How do you cover a greasy patch of β-sheet while accommodating an acidic loop at its edge? That is the chemical problem posed by this site on an NAD(P)-binding domain-containing protein from Thermus scotoductus. Our binder is a nanobody. Nothing here has been made or tested in a lab, and all structures and binding effects are predictions.

The target: MLGLIGLGRMGLSMAKRWRARSLPVVGYDPDLEAQARARKEGIRVASSLADLAGQLTSPKTFWLMVPAGAVDSVLEGLAPYLSPEDLVVDGGNSFYRESQRRGEALAQKGVGFVDVGVSGFPG

The starting nanobody: EVQLVESGGGLVQAGGSLGLSCSASGLTVSTHNVGWYRQAPGKQREFVARIYFIGIPEYADTVKGRFTISRDNAKNTVYLQMNSLKPEDTAVYYCSSKVSEDIYYWGQGTLVTVSS

This is the structural model for those sequences.
Amino acid sequence: MLGLIGLGRMGLSMAKRWRARSLPVVGYDPDLEAQARARKEGIRVASSLADLAGQLTSPKTFWLMVPAGAVDSVLEGLAPYLSPEDLVVDGGNSFYRESQRRGEALAQKGVGFVDVGVSGFPG
Amino acid sequence: EVQLVESGGGLVQAGGSLGLSCSASGLTVSTHNVGWYRQAPGKQREFVARIYFIGIPEYADTVKGRFTISRDNAKNTVYLQMNSLKPEDTAVYYCSSKVSEDIYYWGQGTLVTVSS
Repeated sequence: MLGLIGLGRMGLSMAKRWRARSLPVVGYDPDLEAQARARKEGIRVASSLADLAGQLTSPKTFWLMVPAGAVDSVLEGLAPYLSPEDLVVDGGNSFYRESQRRGEALAQKGVGFVDVGVSGFPG
Repeated sequence: EVQLVESGGGLVQAGGSLGLSCSASGLTVSTHNVGWYRQAPGKQREFVARIYFIGIPEYADTVKGRFTISRDNAKNTVYLQMNSLKPEDTAVYYCSSKVSEDIYYWGQGTLVTVSS
């Protein structure tokens, strides 16, 4: 079970691709309209970050499809739910120095961080 | 009845290469994170590399560019290719998988000795 944060056009497209390949996904977006659109497409949607984290089995994987400027805010909201060997994947277009900083901070908690493009995993 | 069995350890000269295998049973490598840790005499066990179930690898800084983790889902096996070996890489290498918040599985370890 994979957690997807960000249900805009690209996030929703990714969720549909994963479902078509039998990779279970639960989505989340703070925008209620984005949530409604994703549910209409048959995507399972959590009501909060806490709800999202509770639906995942440890070690948890969170895939972020959010604007680069929102990544730090999402990481802050996830912090209470991150455990050693959890993985956060930034699927957006973050700047490499910001990705390096984020990776170093999460590594102190034993949490993995990877920055990939919008066409990234899973292959 | 999960078992992780390492193989491929041995003695190798500095600058050489060695490939390790971790054969899994009772646990499916395509749906679990599988990693390698090592412990040198008198030192704490340390992270070496991990392949996340989604296929993304992660490496400790000390081995980046020299080690490559991979897996073969059909054989239910994870590999660690170690190149450009240094005496500092001498350790017992353990295969491991975290399967829940409180449960880790560990192999018996395989010894790698790098002579200068």

Numbering runs sequentially along each chain, without an antibody scheme. Each design is built from and compared with the best so far, called the reference.

Problem: The binder's Ile56, in CDR2, rests against the target's Val89, Val114 and Phe121. Does I56L weaken or strengthen binding?

Solution: It greatly weakens predicted binding, and no reliable binding position emerges. Leucine is similarly greasy, so isoleucine's shape probably matters.

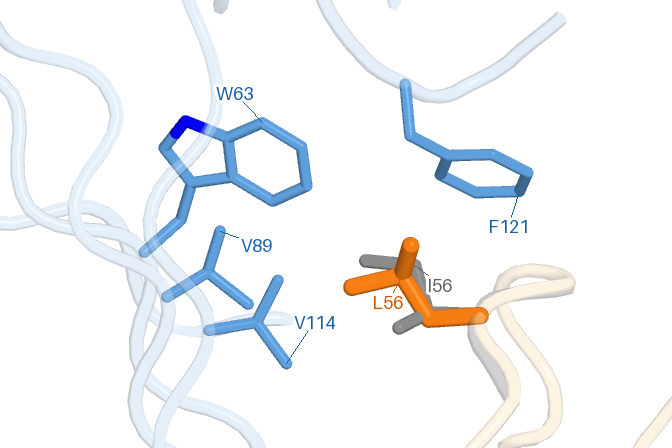
I56L on the reference pose, with the old side chain gray, the new one orange, and target Trp63, Val89, Val114 and Phe121 blue. Only one of the repeated predictions is pictured each time, with dashes for its possible hydrogen bonds; the text goes by what most predictions agree on, which may be fewer bonds.

Problem: In CDR2, Ile54 touches the target's Trp63 and Leu87, while Gly55 has no consistent partner. Is I54Y with G55N good or bad for binding?

Solution: Bad; predicted binding drops steeply, and the placement becomes uncertain. Tyrosine may be too bulky, or the loop may need glycine's flexibility.

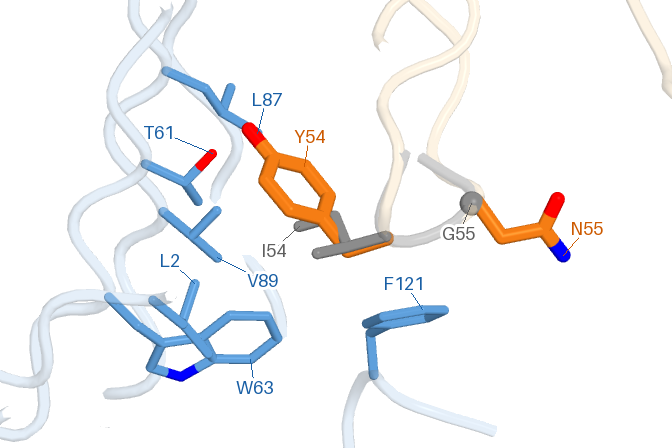
I54Y and G55N on the reference pose, near target Trp63 and Leu87.

Problem: The binder's Tyr52 lies against target Leu87, and its CDR2 neighbor Phe53 grazes target Leu23 and Thr61. Do Y52S and F53L disrupt association?

Solution: Yes, modelled association suffers badly, with no convincing pose. Serine probably cannot cover a leucine as a ring can, though either change could contribute.

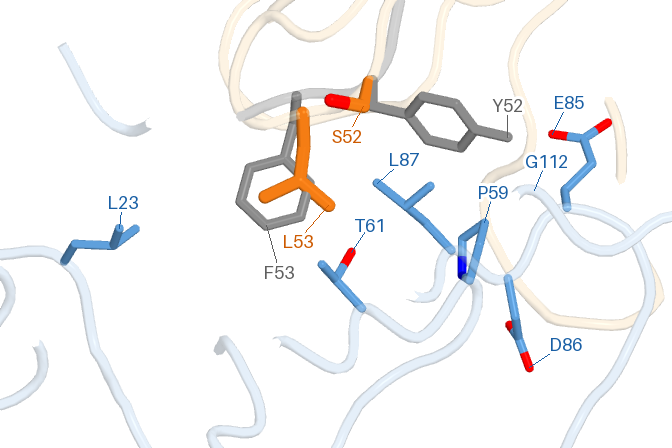
Y52S and F53L on the reference pose, near target Leu23, Thr61 and Leu87.

Problem: Y52L replaces the ring on target Leu87, and G55E adds an acid where glycine makes no lasting contact. Would you keep this design or drop it?

Solution: Drop it; predicted binding is far worse, and the nanobody finds no clear seat. Leucine may substitute poorly for a flat ring, or glutamate may strain the loop.

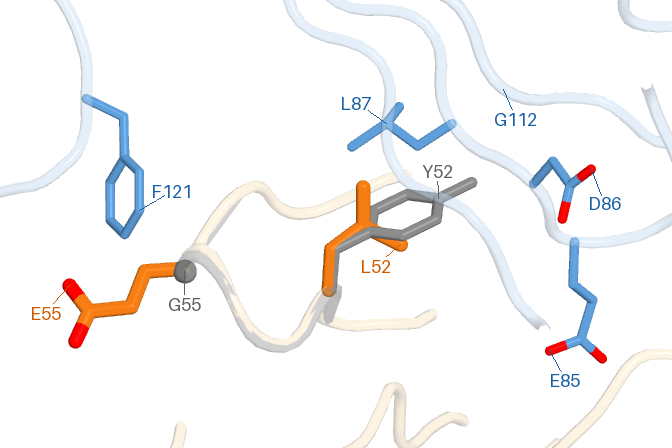
Y52L and G55E on the reference pose, near target Leu87 and Phe121.

Problem: In CDR3, Lys98 lies along the target's Pro59 and Glu85 and hydrogen-bonds to the backbone of its Pro84. Any benefit from K98P?

Solution: None. It is a large predicted liability, leaving the pose unresolved. Proline removes a long, positive side chain and may also distort CDR3.

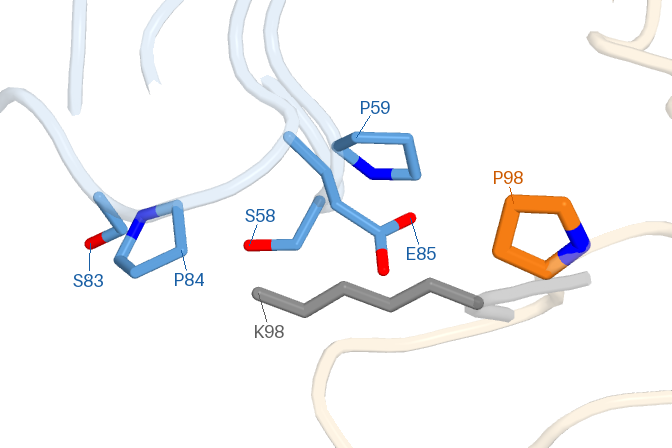
K98P beside target Pro59, Pro84 and Glu85.

Problem: In CDR2, Tyr52 covers target Leu87 and Glu58 just brushes target Gly112. Does Y52I with E58Q enhance binding?

Solution: No, it sharply reduces computed binding, and no dependable complex appears. Lost aromatic packing is plausible, but the two changes cannot be separated.

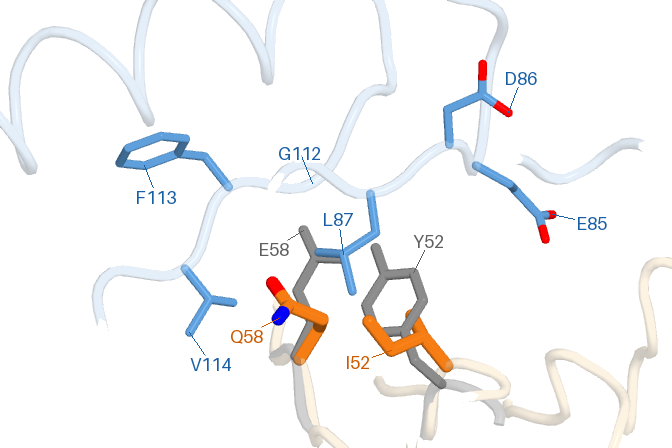
Y52I and E58Q on the reference pose, near target Leu87 and Gly112.

Problem: The binder's Tyr104, in CDR3, skims target Glu85, while Tyr52 meets target Leu87. Do Y52E and Y104E weaken or strengthen binding?

Solution: They weaken predicted binding severely, leaving no trustworthy orientation. One acid would face a hydrocarbon and the other a like charge, both probably unfavorable.

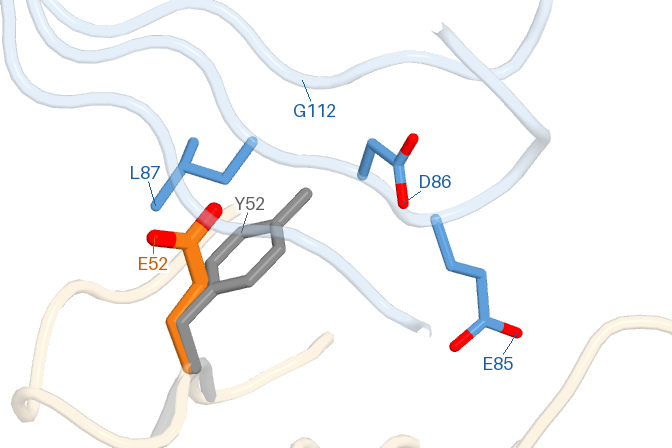
Y52E on the reference pose, near target Glu85, Asp86 and Leu87.

Problem: Ser100 in CDR3 only just reaches the target's Ser58. Is S100T a good or bad move?

Solution: Bad; predicted binding drops and the pose becomes doubtful. So faint a contact does not explain the cost of one methyl group.

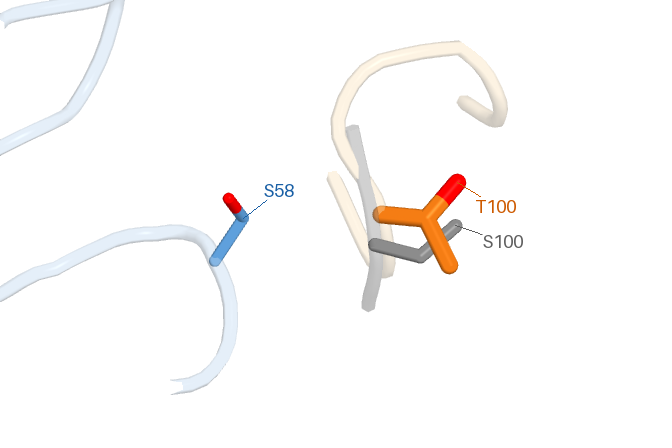
S100T beside target Ser58.

Problem: Y104R puts a positive charge where tyrosine lightly touches target Glu85. Does it disrupt association?

Solution: No, predicted association improves, and this becomes the reference. Arg104 forms a salt bridge with target Glu85, which apparently outweighs losing the hydrogen bond from binder Lys98 to target Pro84.

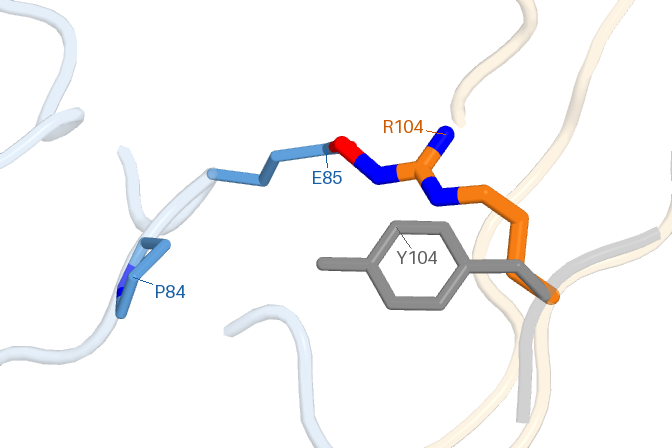
Y104R beside target Pro84 and Glu85.

Problem: The binder's Phe53 now leans on target Thr61, and Arg104 pairs with target Glu85. Would you keep F53N with R104N?

Solution: Drop it; modelled binding suffers. Asn53 hardly reaches Thr61 and Asn104 has no stable partner. A new hydrogen bond from binder Asn33 to the backbone of target Glu85 seems too little compensation.

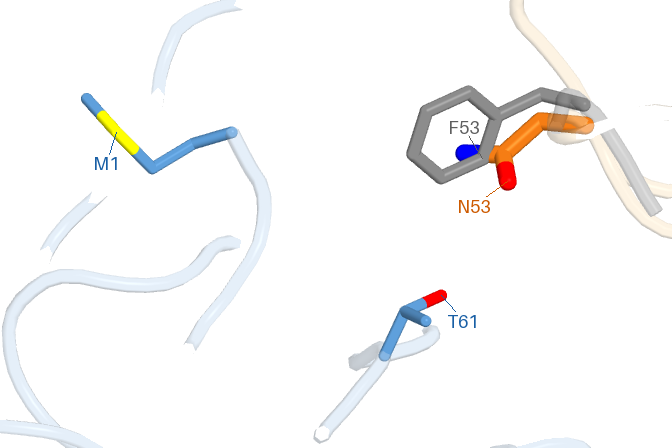
F53N beside target Met1 and Thr61.

Problem: Y52D and S100D replace the binder's ring on target Leu87 and its faint contact with target Ser58. Any binding benefit?

Solution: None. The pair is a major predicted liability, with no settled pose. Stripping water from an aspartate beside leucine is probably costly, and Asp100 may add to the damage.

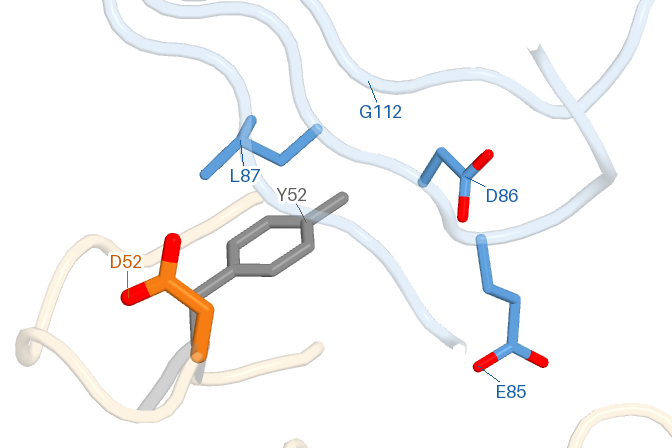
Y52D on the reference pose, near target Asp86 and Leu87.

Problem: Y52K alone swaps the ring on target Leu87 for a flexible, positive chain. Does it enhance binding?

Solution: No, predicted binding falls a long way. The nanobody docks differently, with Lys52 against target Glu76, suggesting that tyrosine helps hold the original orientation.

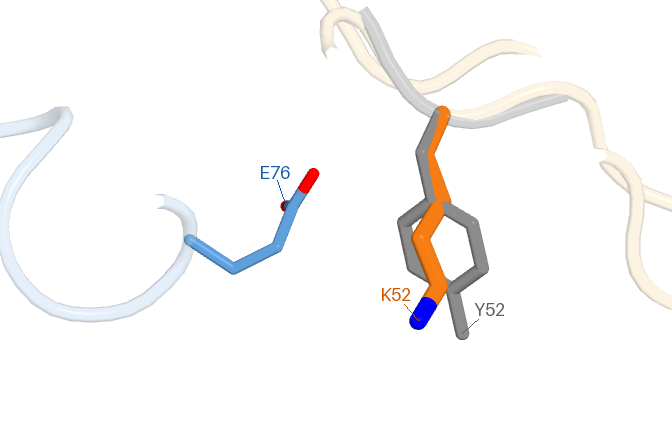
Y52K near target Glu76, with the earlier binder laid onto the new pose.

Problem: The binder's Phe53 sits against target Thr61. Does F53L by itself weaken or strengthen binding?

Solution: It strengthens predicted binding and joins Y104R in the reference. Leu53 nestles against target Leu23, while binder Ile54 picks up Thr61, so the smaller side chain may let the loop settle closer. In hindsight, Y52S looks the likelier culprit in the earlier pairing with F53L.

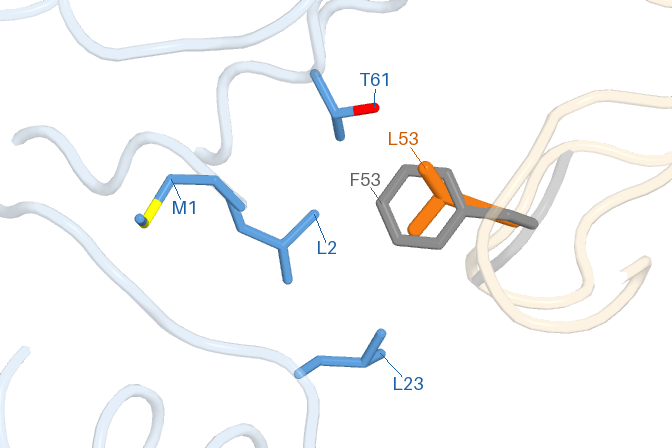
F53L beside target Leu23 and Thr61.

Problem: His32 and Val34, in CDR1, make no sustained contact with the target. Is H32Y with V34M good or bad for binding?

Solution: Bad; computed binding drops heavily. Neither new residue engages the target, although binder Asn33 gains a hydrogen bond to the backbone of target Glu85. The contacts do not explain the loss.

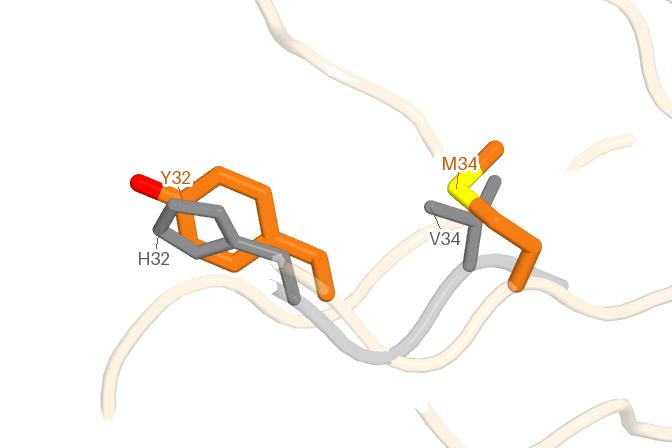
H32Y and V34M, with no target residue close enough to draw.

Problem: The binder's Ile54 now nests among target Leu2, Trp18, Thr61, Trp63 and Leu87, while Arg104 bridges to target Glu85. Do I54M and R104K disrupt association?

Solution: Yes, predicted association is badly disrupted, with no credible placement. Both changes preserve chemical class, so shape or reach probably matters at one or both positions.

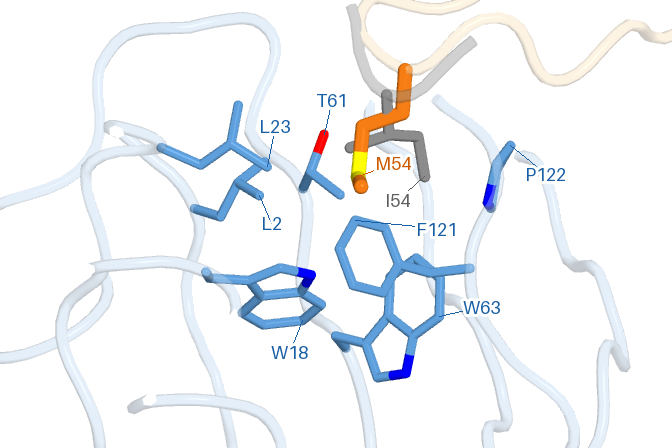
I54M among target Leu2, Trp18, Thr61 and Trp63.

Problem: Arg50 in CDR2 and Arg104 in CDR3 both form salt bridges with target Glu85. Would you keep R50Q with R104Y?

Solution: Drop it; expected binding is far poorer and the docking is indefinite. Removing two positive partners from one carboxylate is the likely cause.

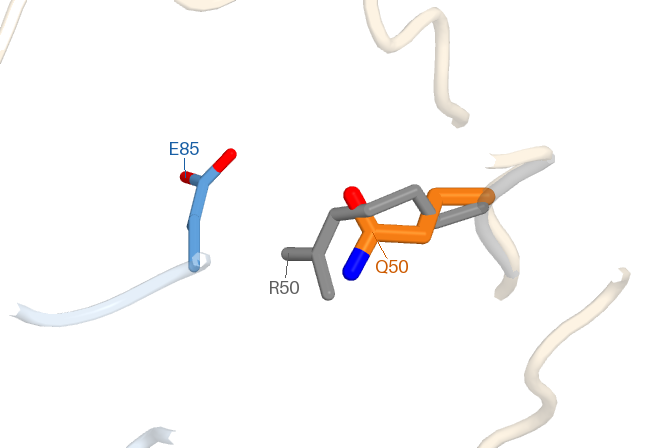
R50Q on the reference pose, beside target Glu85.

Problem: The binder's Lys98 contacts target Pro59 and Glu85, and Arg104 shares that glutamate. Any benefit from K98A with R104V?

Solution: None. Predicted binding is much worse, and no firm pose remains. Short, neutral side chains presumably offer neither the reach nor the charge this loop favors.

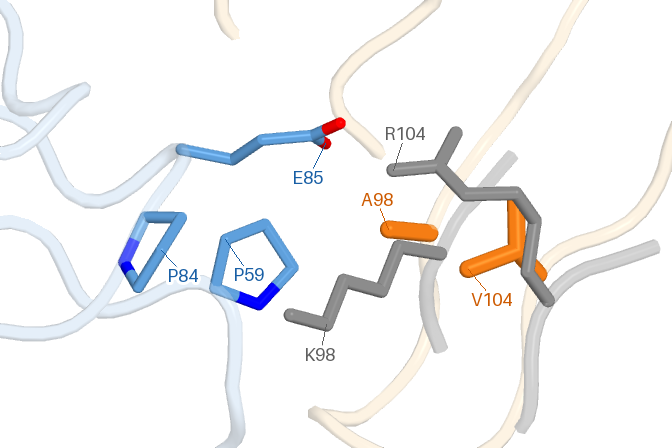
K98A and R104V near target Pro59, Pro84 and Glu85.

Problem: The binder's Leu53 touches target Leu23, while its Glu58 now lacks a regular partner. Does L53F with E58M enhance binding?

Solution: Yes, predicted binding improves, and this becomes the reference. Met58 lies against target Gly112 and Phe53 returns to target Thr61, while binder Ile54 loses target Leu2 and Thr61. Methionine may suit the exposed backbone at glycine better than an acid does. Since leucine earlier beat phenylalanine, E58M is the likelier contributor, but it is never tried alone.

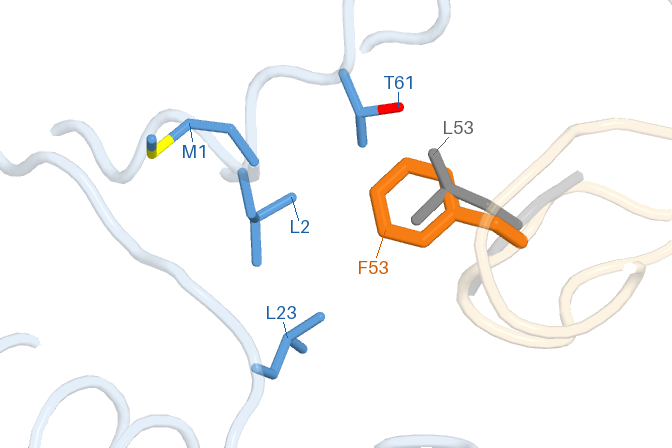
L53F beside target Leu23 and Thr61.

That last design is the best overall, differing from the start by E58M and Y104R. Its predicted binding is far better than the starting nanobody's, with moderate confidence in the modelled interface.

The final nanobody: EVQLVESGGGLVQAGGSLGLSCSASGLTVSTHNVGWYRQAPGKQREFVARIYFIGIPMYADTVKGRFTISRDNAKNTVYLQMNSLKPEDTAVYYCSSKVSEDIRYWGQGTLVTVSS

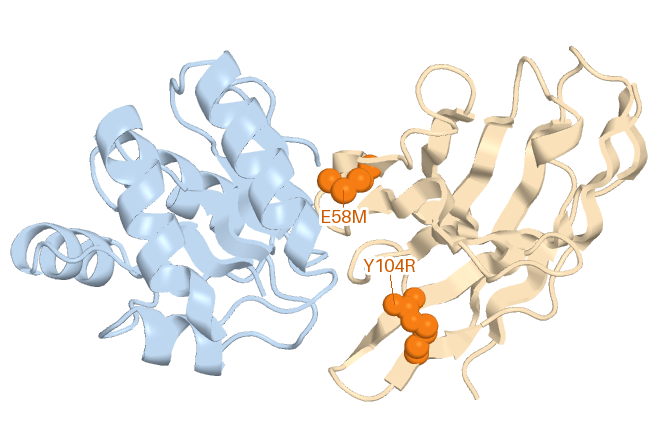
The final complex, with the target pale blue, the binder pale orange, and the changed side chains Met58 and Arg104 as orange spheres.

So what does this target want? Around its Glu85, the predictions favor long, positive binder side chains: Arg50 and Arg104 for salt bridges and Lys98 alongside, with framework Tyr37 adding a hydrogen bond.

Over the strands, they favor closely fitted hydrophobic residues in CDR2: Tyr52 on target Leu87, Ile54 on target Trp63 and Leu87, Ile56 on target Val89 and Val114, and probably Met58 on target Gly112. Binder position 53 accommodates leucine or phenylalanine.

The predictions argue against replacing the binder's Tyr52, removing its positive charges near the acidic loop, or enlarging His32 and Val34 together. Even changes that look conservative, such as I56L and S100T, can cost predicted binding here.